Mutating a minibinder against a Corynebacterium protein

A glutamate stands out at this site, its charged side chain next to a stretch of leucines along a helix. The target is the CGL2689-like C-terminal domain-containing protein from Corynebacterium, and the binder is a helical miniprotein of 84 residues. All structures and effects on binding here are computed predictions, not laboratory measurements.

Target sequence: MAPRLLVGAIPGHSQLAVDLERAGHTVRPIDINTDPGAIAHVDLVLIDGSANDIRAAAEILADYARPQQMFLHTALEEGPQLLDDIETSQAITMCAHNLFDNIWVTSAADELGETVVGLLIAEIGGTSMRIDDTVRPTIAAAQELRALEATVRDDALELLIDAVPSFEAVAEKFIEAASGRRYARSVNDLDRMLDALPEPGVRRLFVDLQRRRGEMEQDTDTELWVIQKYEGR

Starting binder sequence: MSPLQLLYKNLKILRDMADNGVGSESLLIILDYIYYYLVGEYNRKVANGEPPAPGEPSYEEQKELIVKVKALYEEVKAKIERNQ

Predicted structure:
């Protein structure tokens, strides 16, 4: 049985804090607003939140960090440098973000940190992938684009329900169904679809998505149609 | 990469840290954690009759790694005691 680290969690209820406790570590919540000095008594400080919240926590905790003390944050948007205020105390700084399905992207300020964060992710049953911090904006953009699929899907579902209210009863099937076209659409088809869209925002989204599709598929007729719609008076 | 492969790759770095006089209570805690992880995984696999996963070190290599990490722990501990 692996030895147990004493983990100070900020907050104590984050998914990673729960997972570390299930792996057998001792996890204690720390309230940095009332007792930041409590970190002096833990082996590993876990900081979960937005990048801005994590940076703010690091500024507070810098006065209490000890040499070689372990610090782990969970933001995707920034690497271990988010904890630079703490690193000046010679602390070991790491980051790990669950990108999807317990697949974690990781990095650390040094090789010892990379070893430790890899072990922690392995103990919780995750898969760790070490990344170069310079690719973080690209990964975040990919994650955001994937999240924006829900916006397009929700707009489409709302249109169906508005047209035929009984579709609400099968909304989960619509969400889970494979999407796609059975047949190619003519630009006349695209015109009729666009005219049927009631909201200006959805109309702009439709035209912009058709532009991107036309580019990817090298569909010149669609690209010319898009130009016409942008220039429309 | 598995944790065993990662540790095997980084053993030189841990050795360099011990050799360069880097010593702190936190480093001892880290080395102790690594040591018991290695021992725990080795013992679990042997007890279950599991072979090493593809790409993992052999059980002989894993025992050597355990010995080396313990030696690093004792060296760091000794350096801390000399500086007190």
């Amino acid at each position: 049985m692996a030895p147990r680290l004493l983990v100070g969690a900020i907050p104590g209820h984050s998914q990673l804090a729960v997972d570390l406790e299930r792996a057998g570590h001792t996890v204690r919540p720390i309230d940095i607003n009332t007792d930041p000095g409590a970190i002096a008594h833990v082996d590993l400080v876990l900081i979960d939140g937005s990048a801005n919240d994590i940076r703010a926590a690091a500024e507070i905790l810098a006065d209490y960090a000890r040499p070689q003390q372990m610090f782990l944050h969970t933001a995707l948007e920034e690497g271990p440098q988010l904890l630079d205020d703490i690193e000046t105390s010679q602390a070991i700084t790491m980051c790990a973000h669950n990108l999807f399905d317990n697949i974690w992207v990781t990095s650390a300020a040094d090789e010892l940190g990379e070893t430790v964060v890899g072990l922690l992710i392995a103990e919780i049953g995750g898969t760790s992938m070490r990344i170069d911090d310079t690719v973080r904006p690209t990964i975040a953009a990919a994650q955001e684009l994937r999240a924006l699929e829900a916006t397009v899907r929700d707009d489409a579902l709302e249109l169906l329900i508005d047209a035929v209210p009984s579709f609400e009863a099968v909304a989960e099937k619509f969400i889970e169904a494979a999407s796609g076209r059975r047949y190619a659409r003519s630009v006349n088809d695209l015109d009729r679809m666009l005219d049927a869209l009631p909201e200006p925002g959805v109309r702009r989204l439709f035209v912009d998505l058709q532009r991107r599709r036309g580019e990817m598929e090298q569909d010149t007729d669609t690209e010319l149609w898009v130009i016409q719609k942008y220039e429309g008076r | 990469m598995s944790p065993l492969q990662l540790l095997y790759k980084n053993l030189k770095i841990l050795r360099d840290m011990a050799d360069n006089g880097v010593g702190s209570e936190s480093l001892l805690i880290i080395l102790d954690y690594i040591y018991y992880y290695l021992v725990g995984e080795y013992n679990r696999k042997v007890a279950n009759g599991e072979p090493p996963a593809p790409g993992e070190p052999s059980y002989e290599e894993q025992k050597e790694l355990i010995v080396k990490v313990k030696a690093l722990y004792e060296e760091v501990k000794a350096k801390i005691e000399r500086n007190q």

In the starting model, binder helix 1 lies along the target helix bearing Glu111, Leu112, Thr115 and Leu119. Helix 2 reaches that glutamate, Glu123, along with nearby target strands and loops. Each trial mutates the parent sequence, meaning the best design so far.

Trial 1. As a result of L14V+I30E, predicted affinity decreases sharply. In the parent, binder Leu14 and Ile30 meet target Leu112 from separate helices, and Ile30 also touches target Met70. The variant cannot be placed reliably. Burying a carboxylate in this nonpolar patch is a likely cause, though the shorter valine may contribute.

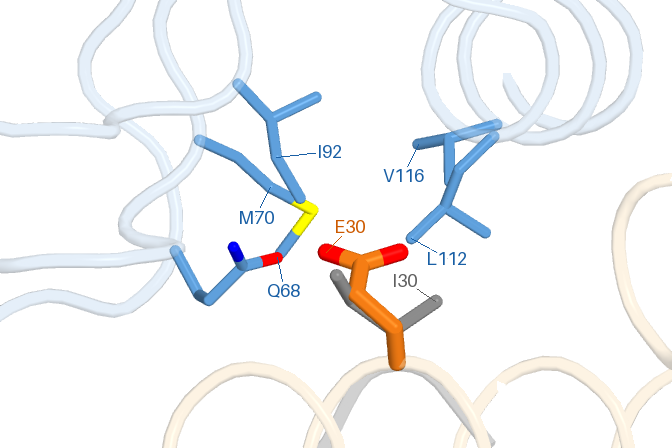
I30E laid onto the parent's pose, with the old side chain gray, the new one orange, and target residues including Met70, Leu112 and Val116 blue. The close-ups each come from a single predicted structure, whose polar contacts are dashed; a bond that most other predictions lack is treated as absent in the text.

Trial 2. The outcome of L6A+Y36W is no real change in predicted binding. On binder helix 1, Ala6 gives up the leucine's contact with target Thr115. On helix 2, Trp36 keeps target Ala2 but loses target Pro3. Neither lost contact seems essential, and the parent sequence stays.

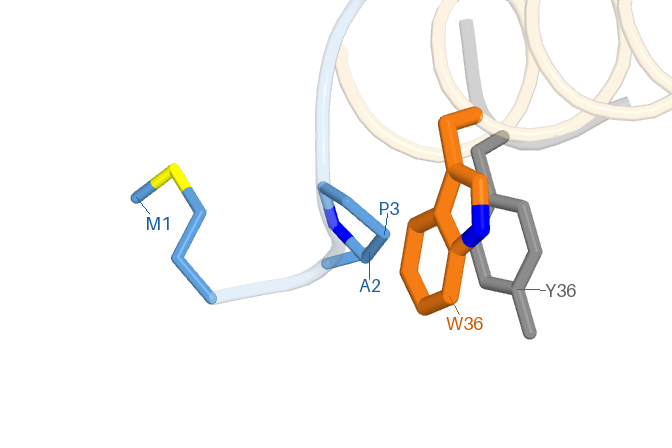
Y36W beside target Met1, Ala2 and Pro3.

Trial 3. Bottom line on I34M+Y37L: poorer predicted binding. In the parent's helix 2, Tyr37 rests against target Leu119 and Glu123, while Ile34 only grazes Leu119. The variant has no dependable pose. Leucine may cover that surface less well than a ring, but the two mutations cannot be separated.

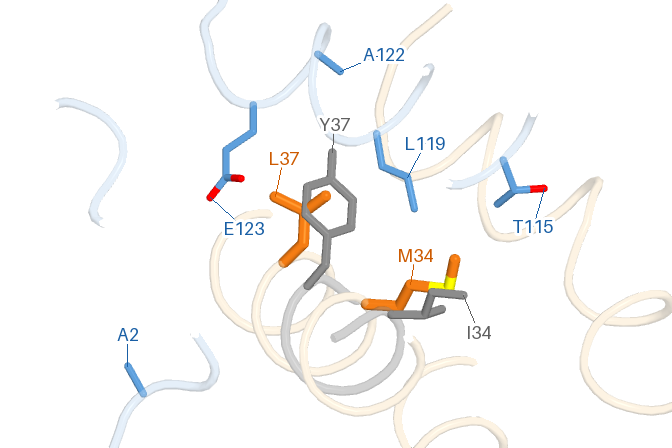
Y37L and I34M near target Thr115, Leu119 and Glu123.

Trial 4. P3A+S24T has essentially no effect on modelled binding. Binder position 3 shifts from target Leu119 and Ala122 to Gly118 and Leu119, and binder Leu7 leaves Leu119. In the binder loop, Thr24 loses the serine's faint contact with target Gln68. These positions appear tolerant; neither mutation is kept.

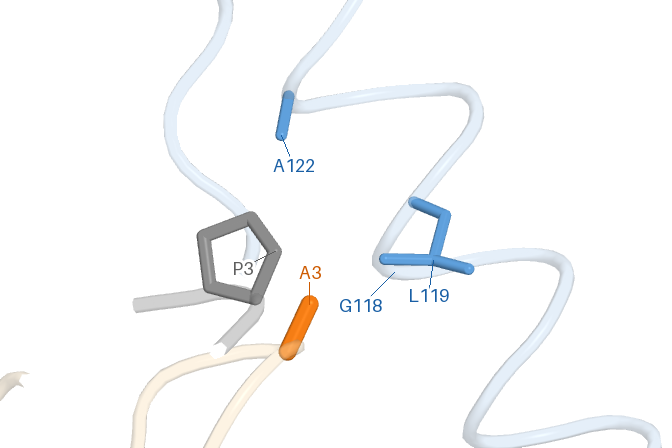
P3A with target Gly118, Leu119 and Ala122.

Trial 5. As a result of S24R+Y33H, computed affinity decreases. The parent's Tyr33 nestles among target Pro3, Leu5, His25 and Leu119 and hydrogen bonds to Glu123. No trustworthy pose emerges for the variant. Histidine, shorter and more polar, probably fills this pocket poorly, although the bulky arginine near target Gln68 could also matter.

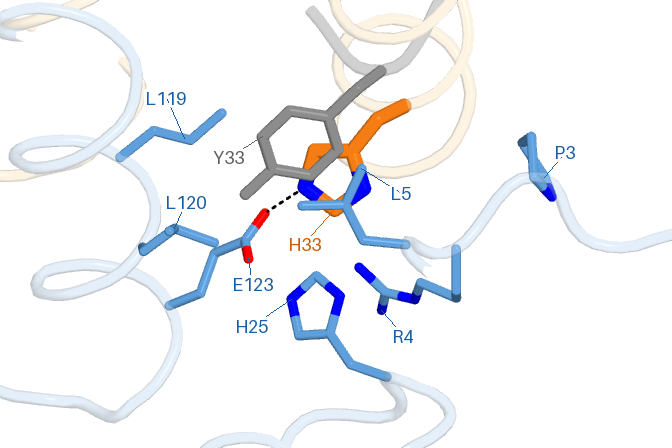
Y33H among target Pro3, Leu5, His25, Leu119 and Glu123.

Trial 6. The outcome of Y36F is about the same predicted binding, so it is not adopted. The binder's ring moves from target Ala2 and Pro3 to Arg4, while binder Pro3 and Leu6 pick up target Gly118 and Glu114, respectively. The hydroxyl at position 36 appears dispensable.

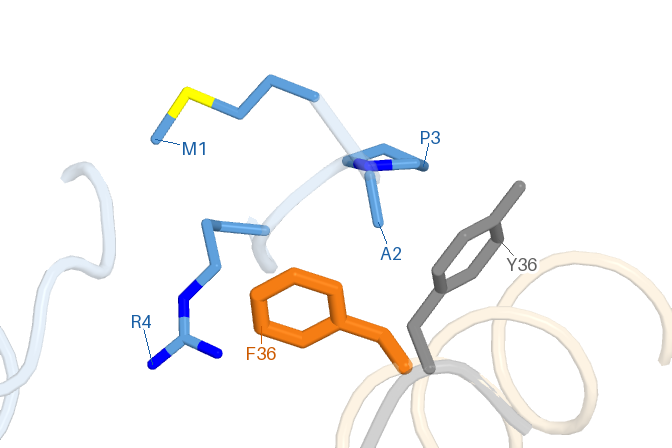
Y36F alongside target Ala2, Pro3 and Arg4.

Trial 7. Bottom line on V22Y: modelled binding is largely unaffected. Tyrosine in this binder loop merely brushes target Gln68, as valine does, so the extra bulk finds no new partner. Binder Pro3 loses target Leu119, and binder Leu7 loses target Thr115. The parent sequence stays.

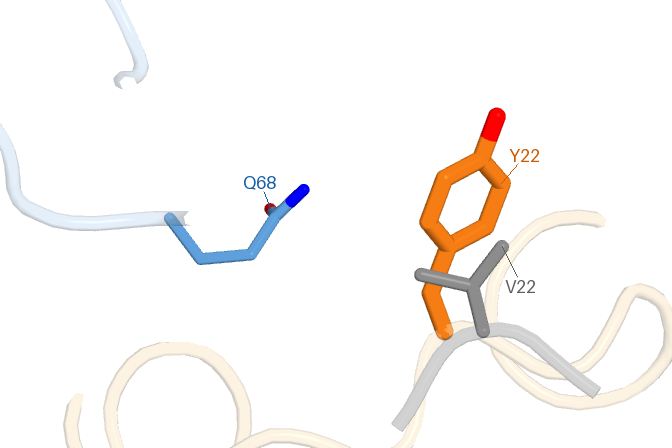
V22Y near target Gln68.

Trial 8. N10V+D32G has no appreciable effect on predicted binding and is set aside. Binder Asn10 hydrogen bonds to target Thr115, whereas Val10 makes nonpolar contact with Thr115 and Leu112. Binder position 32 only skims target Pro3 either way. Binder Lys9 gains a salt bridge to target Glu111, and binder Pro3 leaves target Leu119. The gains may offset the losses.

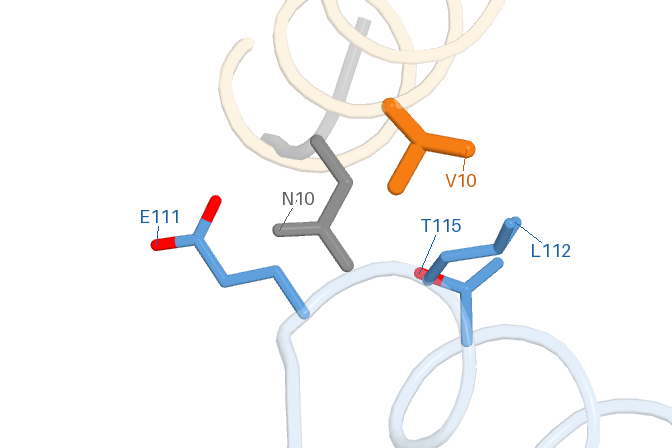
N10V facing target Glu111, Leu112 and Thr115.

Trial 9. With S26L+G40F, computed affinity holds. Binder Ser26 touches target Gln68 and hydrogen bonds to the Pro67 backbone. Leu26 forfeits that bond but keeps Gln68 and reaches target Met70 and Ile92, plausibly an even trade. Binder Phe40 adds target Met1 and binder Ile30 adds target Val116, while binder Pro3 loses target Leu119. The extra nonpolar contact brings no net benefit, and neither mutation is kept.

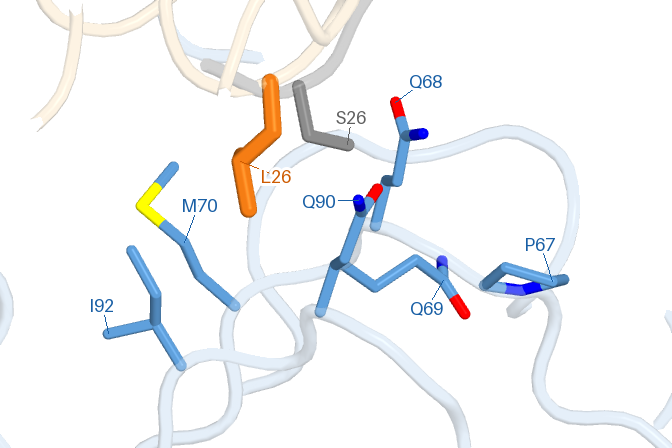
S26L with target Pro67, Gln68, Met70 and Ile92.

Trial 10. The outcome of P3R+I29V is no real change in predicted binding. Binder Arg3 still lies against target Leu119 and Ala122, and binder Val29 against target Asp43, so both replacements seem adequate. Binder Lys9 forms a salt bridge with target Glu111 and binder Met17 meets target Gln68, without evident advantage. The parent is still the starting sequence.

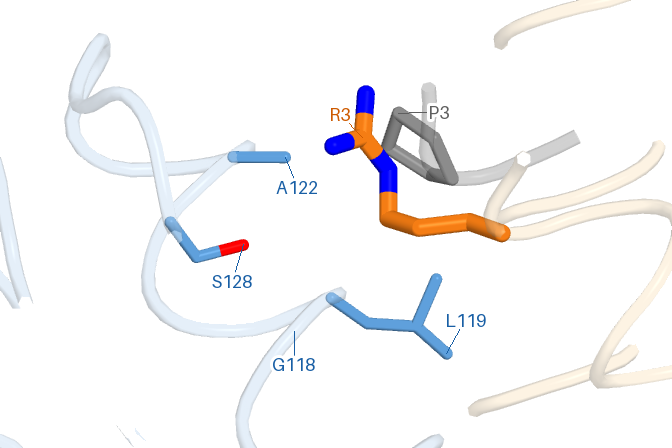
P3R near target Gly118, Leu119 and Ala122.

Trial 11. Bottom line on S26N: improved predicted binding. Binder Asn26 preserves the hydrogen bond to the target Pro67 backbone and the contact with Gln68, and extends to Gln69, although binder Leu7 loses target Leu119. The longer amide probably helps by covering more of the target loop while still donating the bond that leucine cannot. S26N enters the parent sequence.

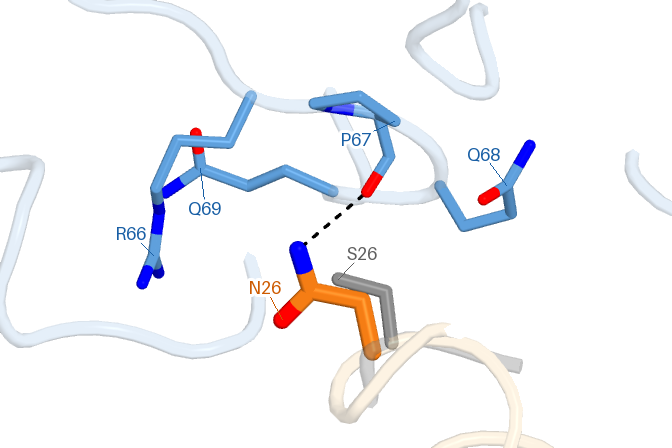
S26N beside target Arg66, Pro67, Gln68 and Gln69.

Trial 12. E56D+K70E improves modelled binding, and both mutations are carried forward. Binder position 56 sits in a loop and position 70 in helix 3, neither in steady contact with the target before or after. One mutation shortens an acidic side chain and the other reverses a charge, making the binder more negative. The contacts do not explain the gain.

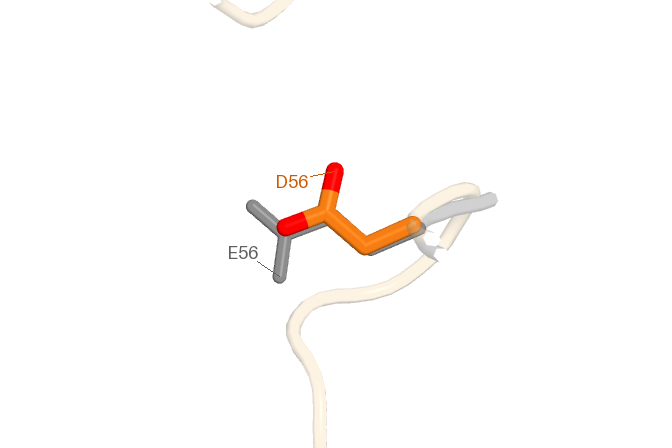
E56D, with no target residue close enough to draw.

Trial 13. As a result of Y35F+Y59E, predicted affinity increases greatly, and both mutations join the parent sequence. Neither binder position, 35 in helix 2 or 59 in helix 3, has a steady target contact in either model. Elsewhere, binder Val22 and Leu27 settle against target Gln68, and binder Asn10 against target Thr115. Asn10 loses a hydrogen bond to the target Glu111 backbone, binder Leu7 leaves Thr115, and binder Tyr33 leaves target His25. An adjustment within the binder's fold might account for this, but neither mutation can be credited alone.

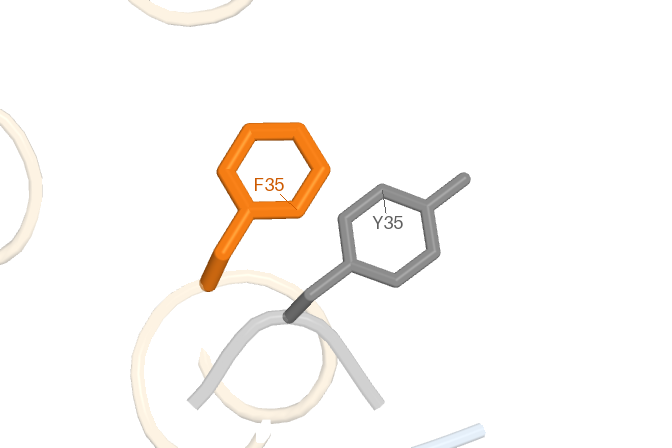
Y35F, with no target residue within drawing range.

Trial 14. The outcome of D32Y+Y36S is a predicted loss of binding strength. Binder Tyr32 retains the contact that Asp32 now makes with target Pro3, but Ser36 hardly reaches target Ala2, where Tyr36 covers both. Binder Asn10 also loses its hydrogen bond and contact with target Thr115, and binder Leu14 loses target Leu112. New contacts with target Glu111, Leu119 and Glu123 do not compensate. Since tryptophan and phenylalanine are tolerated at position 36, removing the ring is a plausible cause, though Tyr32 may share responsibility. The pair is dropped.

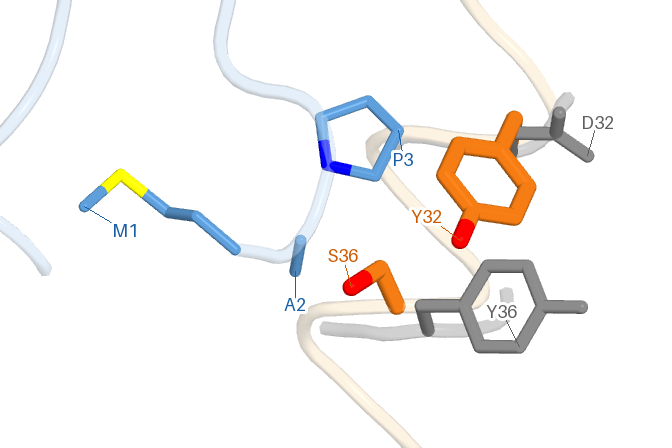
Y36S and D32Y beside target Met1, Ala2 and Pro3.

Trial 15. Bottom line on L14I+Y37F: computed binding is about the same, and the parent sequence stays. Binder Ile14 still meets target Leu112. Binder Phe37 keeps target Ala2, Leu119 and Glu123, losing the tyrosine's hydrogen bond to the Glu123 backbone, while binder Met17 and Ile30 gain target Gln68. Alongside trial 3, this suggests that the ring at position 37 matters more than its hydroxyl.

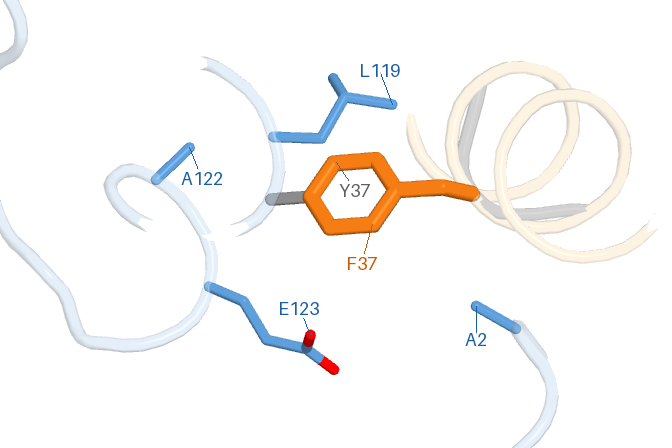
Y37F with target Ala2, Leu119, Ala122 and Glu123.

The best design comes from trial 13 and carries S26N+Y35F+E56D+Y59E+K70E. It is predicted to bind far better than the start, with a confidently modelled interface.

Final binder sequence: MSPLQLLYKNLKILRDMADNGVGSENLLIILDYIFYYLVGEYNRKVANGEPPAPGDPSEEEQKELIVKVEALYEEVKAKIERNQ

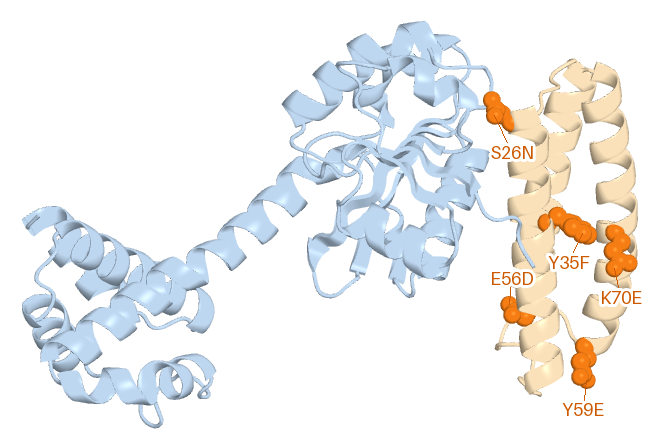
The whole final complex, with the target pale blue, the binder pale orange and side chains that differ from the start as orange spheres.

Against this target, the predictions favor an interface carried by binder helix 2 and supported by helix 1. They favor nonpolar side chains at binder positions 14 and 30 around target Leu112, and a tyrosine at 33 that sits between target Leu5 and Leu119 and bonds to Glu123. Aromatic rings suit binder positions 36 and 37, with hydroxyls optional. Asparagine at binder position 26, bonded to the target Pro67 backbone, is the only gain traced to a single mutation. Away from the interface, the favored pairs are E56D+K70E and Y35F+Y59E, for reasons that remain uncertain.

The predictions disfavor glutamate at binder position 30, histidine at 33 and loss of the ring at 36 or 37, though each warning rests on a paired mutation. Extra bulk at binder positions 3, 22 and 40 shows no predicted advantage.